# Mutating a minibinder against a VapC ribonuclease

The target is a VapC toxin family PIN domain ribonuclease from Actinomycetota.

Target sequence: MESKKIILDTSAILTYFEGEEGKKTVEEFLIESASHEIELFIPFSAAIEFYYINFNSQGEETANQRFAMLMSLPVEVLKSIDEPYMIQAGRLKASYPISFADALIAAYVYLENASLVHKDPEYLTLENEINLITLPLKNKLT

Starting binder: NSSRTPGQELASRFEPPVDILSLEDTESMLELLQAFEERNGPDPAVTEQIAVAERRIAELKRQQ

The two are predicted to dock like this:
Amino acid sequence: MESKKIILDTSAILTYFEGEEGKKTVEEFLIESASHEIELFIPFSAAIEFYYINFNSQGEETANQRFAMLMSLPVEVLKSIDEPYMIQAGRLKASYPISFADALIAAYVYLENASLVHKDPEYLTLENEINLITLPLKNKLT
Amino acid sequence: NSSRTPGQELASRFEPPVDILSLEDTESMLELLQAFEERNGPDPAVTEQIAVAERRIAELKRQQ
Repeated sequence: MESKKIILDTSAILTYFEGEEGKKTVEEFLIESASHEIELFIPFSAAIEFYYINFNSQGEETANQRFAMLMSLPVEVLKSIDEPYMIQAGRLKASYPISFADALIAAYVYLENASLVHKDPEYLTLENEINLITLPLKNKLT
Repeated sequence: NSSRTPGQELASRFEPPVDILSLEDTESMLELLQAFEERNGPDPAVTEQIAVAERRIAELKRQQ
């Protein structure tokens, strides 16, 4: 079987660290990556967002500790910003109602032909461009 | 990875940072290592890192 590529966005990373609903799904991807069954990635921009979110909520010491933990997980950080990447990130930002941060993440998903693990409804506008794995949100009352 | 087993690779990722991880993150590391062995069977490098994590957790709890 061909190796499957999975990309975690910032919300998926936070789901794991905060123990939110969907944590077990992210944990399974981590185990699959550690077992060499999939390729699991984090965009560089998601790592930056993870750092400042933790800095703002819990201070610099905690942000540094959690960043060290993030870098120890069985994931690979996507760092390349070449011309194809710049063009696709720009195209996605121009074509869909998404933030600049989301376009930076989505461009890697598109170019790697990966599936994006996320909790952000904004990505649903990209469902015809990229494969989406939406983590469970909190239950709504009906 | 050319010469490492998947378990050796996983265990090695935690060797440099273990002394700076929080209690909560060390507990998460332990859970991941245990889940790896449950899925893949015992691996000596993972088993040793589990013991390292357990000792570190005990140390951090004494510091609380």

All structures and binding outcomes here are computational estimates, and none has been measured.

## Round 1: E24K/S28T/A35G

What do E24K/S28T/A35G do in the binder's second helix? Predicted affinity increases, making this the current lead. Binder position 24 trades a salt bridge with target R66 for one with target E18, whose backbone it also hydrogen-bonds. T28, with its extra methyl, settles against target Y16 and M69, while G35 loosens contact with target I31. The gains plausibly outweigh that loss, though no mutation is isolated.

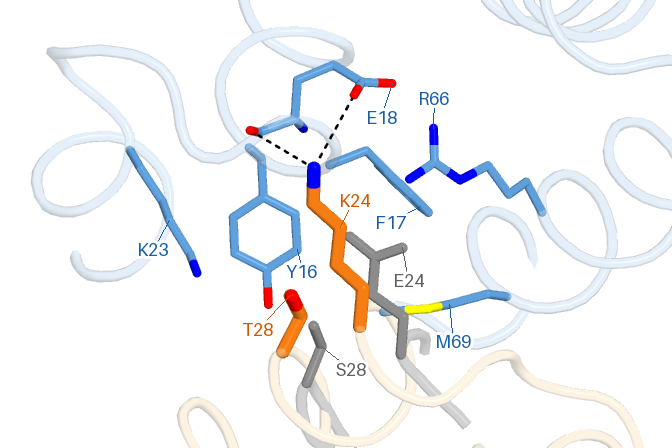
E24K and S28T near target Y16, E18, R66 and M69, with old side chains gray, new ones orange and target residues blue. Dashes in these pictures mark polar contacts in a single prediction; only those that persist from model to model count as bonds in the text.

## Round 2: P6E/E31A/F36G

How does the lead respond to P6E/E31A/F36G, spread over its first two helices? Predicted affinity decreases sharply. Binder position 6 leaves target H36, A31 cannot keep the salt bridge to target K23, and G36 lacks the ring that covered target A34. Glycine may also destabilize the helix.

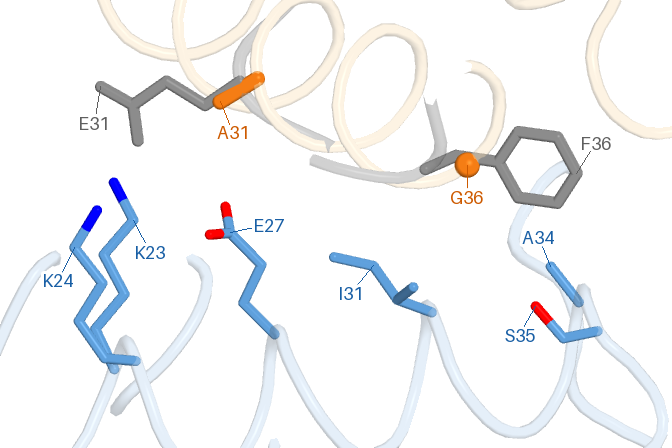
E31A and F36G near target K23, E27, I31 and A34.

## Round 3: P6A/L32I

What if the side chains stay nonpolar, as in P6A/L32I? The result is a large decrease in predicted affinity. Binder A6 still meets target H36, but I32 only grazes target L30 and I31, where leucine sat snugly. Isoleucine branches nearer the backbone and may fit this patch poorly, although P6A could share the blame.

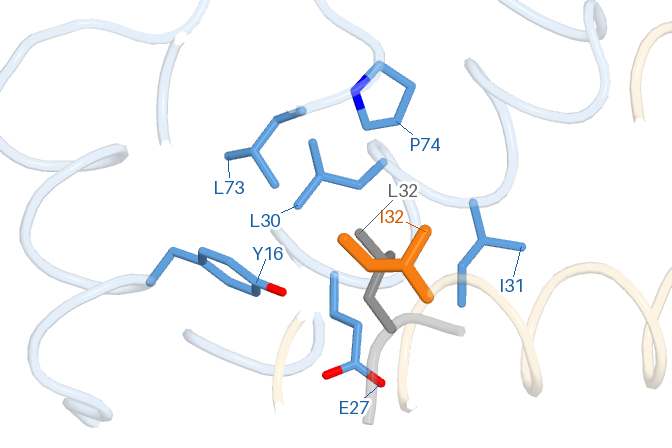
L32I near target Y16, L30, I31 and L73.

## Round 4: P17V/R39H

Where does P17V/R39H take the design? Predicted affinity increases, and both mutations join the current lead. In the first helix, V17 rests against target A68, which proline hardly reached. In the second, H39 keeps contact with target I31 and lies against target E37, replacing a salt bridge with a hydrogen bond. A closer fit at either site could explain the gain.

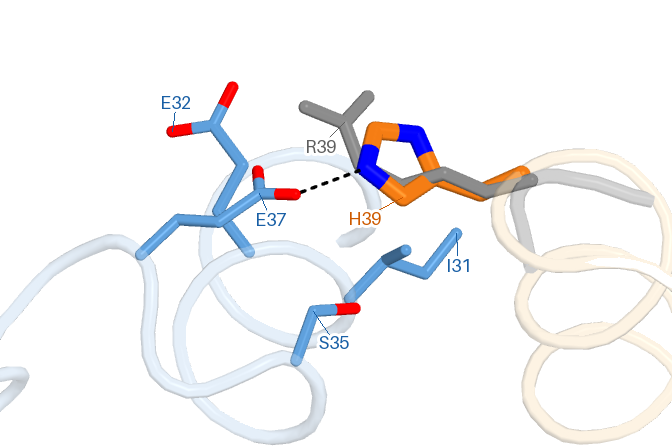
R39H near target I31, S35 and E37.

## Round 5: L10F/D25N/H39F

What follows from L10F/D25N/H39F? Predicted affinity decreases. In the first helix, F10 touches target A34 and P74 as leucine did. Neutral N25, however, loses the lead's salt bridge to target R66, and F39 cannot hydrogen-bond to target E37. These polar losses are a likely cost.

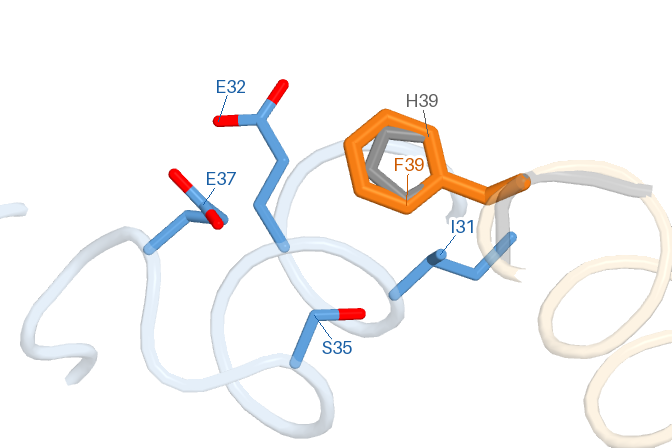
H39F near target I31, S35 and E37.

## Round 6: L10I/F14L/E31A

Does L10I/F14L/E31A shift the balance? Predicted affinity stays about level, so the lead stands. In the first helix, I10 retains target A34 but not P74, and L14 retains target S72 but not L73. The salt bridge to target K23 goes too. New hydrogen bonds from binder R13 to the target backbone may compensate.

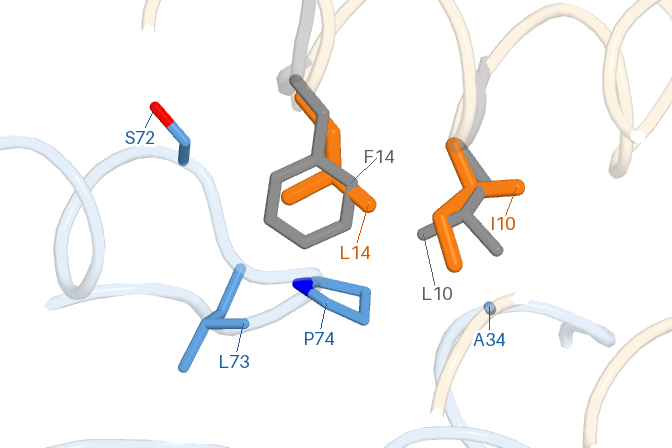
L10I and F14L near target A34, S72, L73 and P74.

## Round 7: L21Y/L32T

What happens when L21Y/L32T brings in hydroxyl groups? There is a decrease in predicted affinity. Y21, in the binder's loop, stays on target M69 and hydrogen-bonds to target S72. T32 bonds to target Y16 and E27 but gives up target L30 and I31. The added hydrogen bonds apparently do not repay the lost hydrophobic contact.

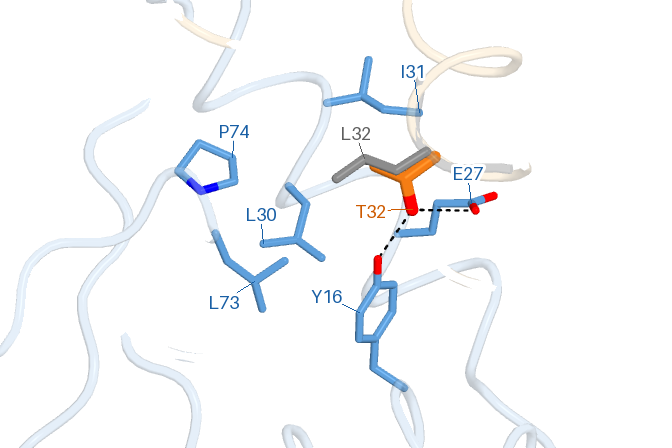
L32T near target Y16, E27, L30 and I31.

## Round 8: E9K/R13N/G35Y

How does E9K/R13N/G35Y fare? Its predicted affinity decreases. In the first helix, K9 loses the hydrogen bond to target H36, and the shorter N13 holds target S72 without reaching L73 or P74. Binder Y35 gains contact with target E27 and I31, seemingly too little to compensate.

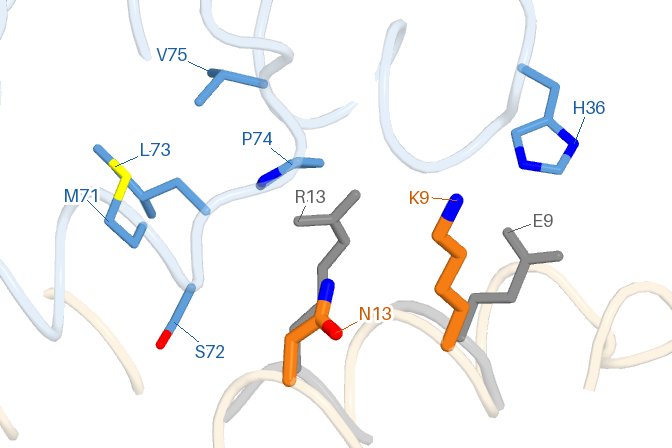
R13N and E9K near target H36, S72, L73 and P74.

## Round 9: F14L/E31Q

What would you expect from F14L/E31Q? Predicted affinity is essentially unchanged, and neither mutation is kept. Binder L14 again holds target S72. Q31 turns the salt bridge with target K23 into a hydrogen bond while removing a negative charge beside target E27, effects that may cancel.

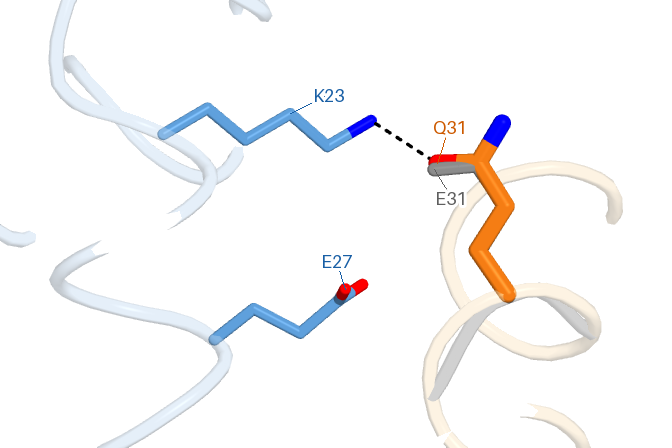
E31Q near target K23 and E27.

## Round 10: P6S/T28E/F36I

Which way does P6S/T28E/F36I move things? Predicted affinity decreases steeply. Binder S6 bonds to the backbone of target A34, and I36 contacts target I31 and A34. E28 forms a salt bridge with target K23, but its charge sits near target E27 and against Y16 and M69, a potentially costly setting. Binder R13 also slips off target L73 and P74.

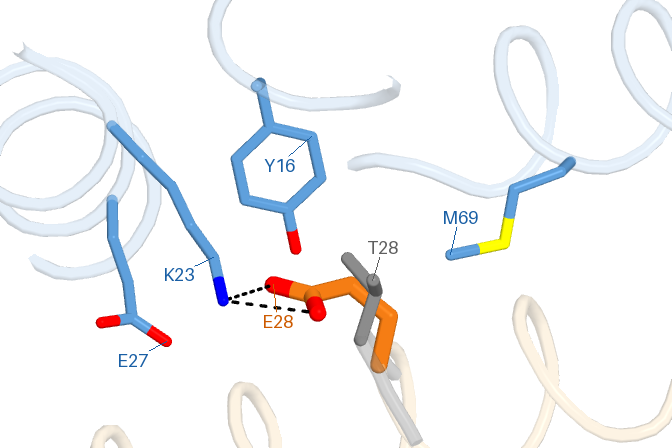
T28E near target Y16, K23, E27 and M69.

## Round 11: E9G/E31L/G35H

And what of E9G/E31L/G35H? Here predicted affinity decreases. Binder H35 gains a hydrogen bond to target E27, but G9 loses target H36 and L31 loses target K23. Since other replacements of binder E31 are tolerated, suspicion leans toward positions 9 and 35.

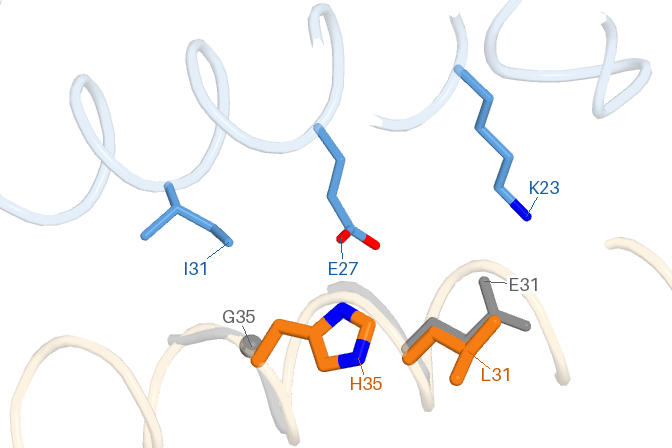
E31L and G35H near target K23, E27 and I31.

## Round 12: I20L/K24H

Does I20L/K24H make a difference? Predicted affinity holds roughly steady, and the lead remains. L20, at the end of the first helix, only brushes target Q65. H24 gives up the salt bridge to target E18 and bonds to the backbone of target F17. Less repulsion from target R66 may offset the losses.

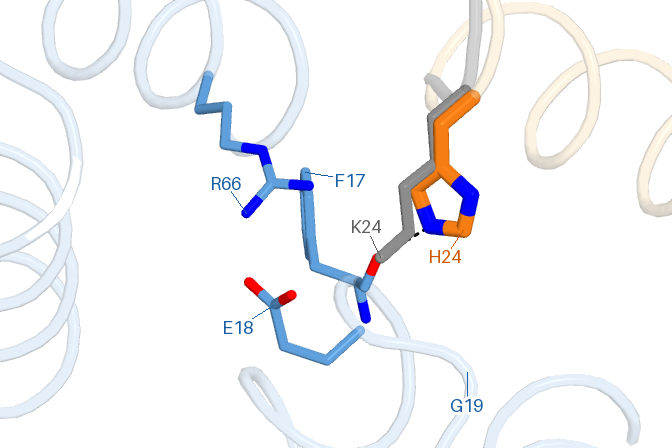
K24H near target F17, E18 and R66.

## Round 13: R13P/I20V/L21F

What comes of R13P/I20V/L21F? A large decrease in predicted affinity follows. Binder P13 abandons target S72, L73 and P74 for A34, while binder P6 and E9 lose target H36. V20 bonds to target Q65 through its backbone, and F21 covers target A68 and M69. Proline, lacking a backbone NH, may distort the first helix and shift the pose.

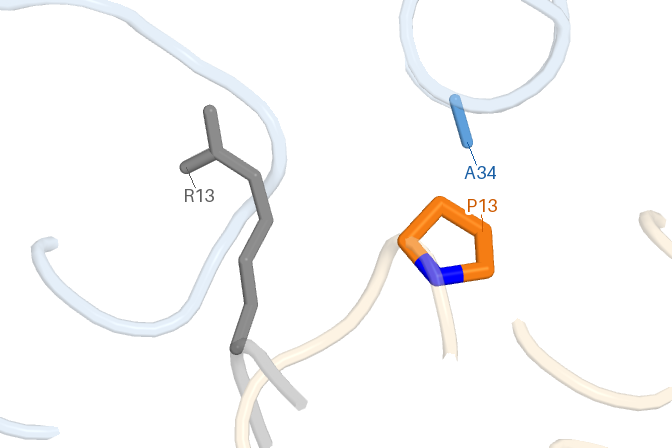
R13P near target A34, with the old binder laid onto the new pose.

## Round 14: P6T/R13I/L21Y

How about P6T/R13I/L21Y? Predicted affinity decreases greatly. Binder T6 spreads over target A34, S35 and H36, and Y21 again bonds to target S72. I13 still touches that serine but loses arginine's hydrogen bonds and its reach to target L73 and P74, probably the main cost.

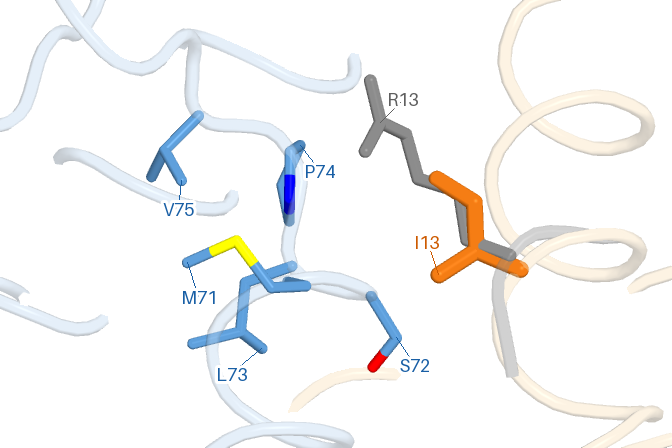
R13I near target S72, L73, P74 and V75.

## Round 15: S12A/K24Q/E31R

What is the effect of S12A/K24Q/E31R? Predicted affinity scarcely moves, leaving the lead in place. Binder position 12 has no lasting target contact either way. Q24 exchanges target E18 for the backbone of F17, and R31 loses target K23 while only skimming E27. Neither lost salt bridge appears essential.

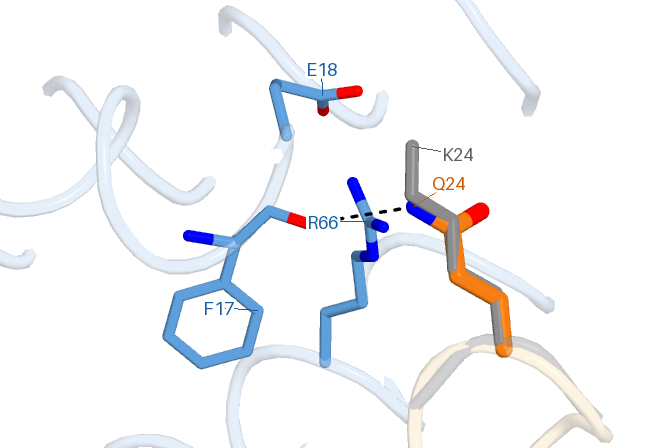
K24Q near target F17, E18 and R66.

## Round 16: E9N/L32H/F36Q

How does the lead take E9N/L32H/F36Q? Predicted affinity decreases by a wide margin. Binder N9 loses target H36. H32 still contacts target L30 and I31, and Q36 target A34, but burying polar groups on this nonpolar surface is probably expensive. Binder P6 and L10 lose their contacts as well.

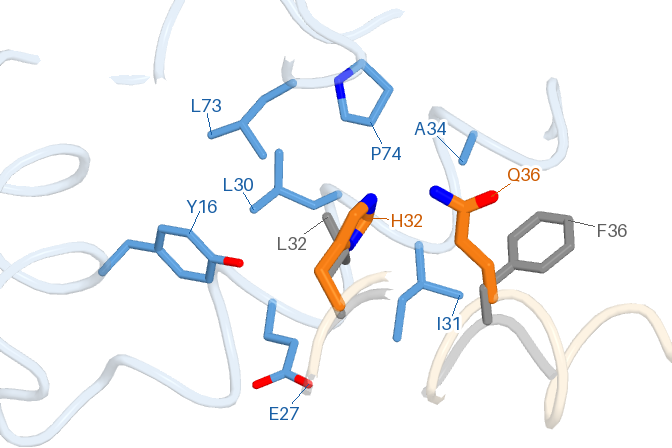
L32H and F36Q near target L30, I31, A34 and P74.

## The design carrying P17V/E24K/S28T/A35G/R39H

The best design combines rounds 1 and 4, with a large increase in predicted affinity over the start and a confidently modelled interface.

Final binder: NSSRTPGQELASRFEPVVDILSLKDTETMLELLQGFEEHNGPDPAVTEQIAVAERRIAELKRQQ

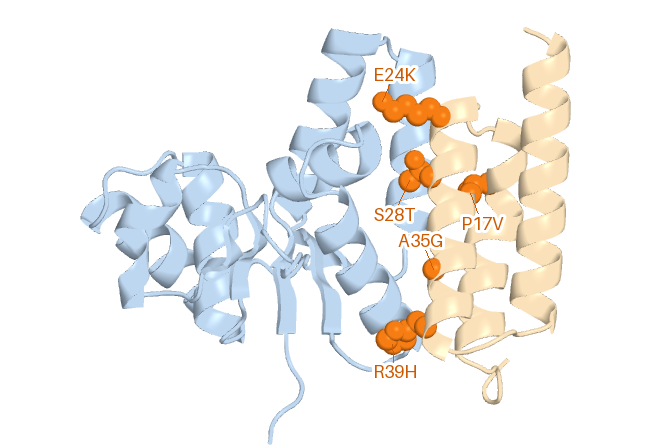
The final complex, with the target pale blue, the binder pale orange and side chains that differ from the start as orange spheres.

So what does this target want? Because mutations always come in groups, each preference is an inference. The predictions favor arginine at binder position 13, lying along target S72, L73 and P74 and bonding to the backbone. They also favor leucine at 32 against target L30 and I31, phenylalanine at 36 over target A34, and P6 and E9 beside target H36. Every variant altering one of these has lower predicted affinity.

Predicted gains accompany compact side chains, V17 on target A68 and T28 on target Y16 and M69, along with H39 bonding to target E37. Binder D25 seems worth keeping opposite target R66. Binder positions 14, 20 and 31 look more forgiving, and 24 accepts several side chains that donate a hydrogen bond to the target backbone.

The predictions argue against shortening binder R13, placing polar residues at 32 or 36, or using isoleucine at 32 or glutamate at 28. Bulky rings at 35 add contacts but appear only in designs with lower predicted affinity.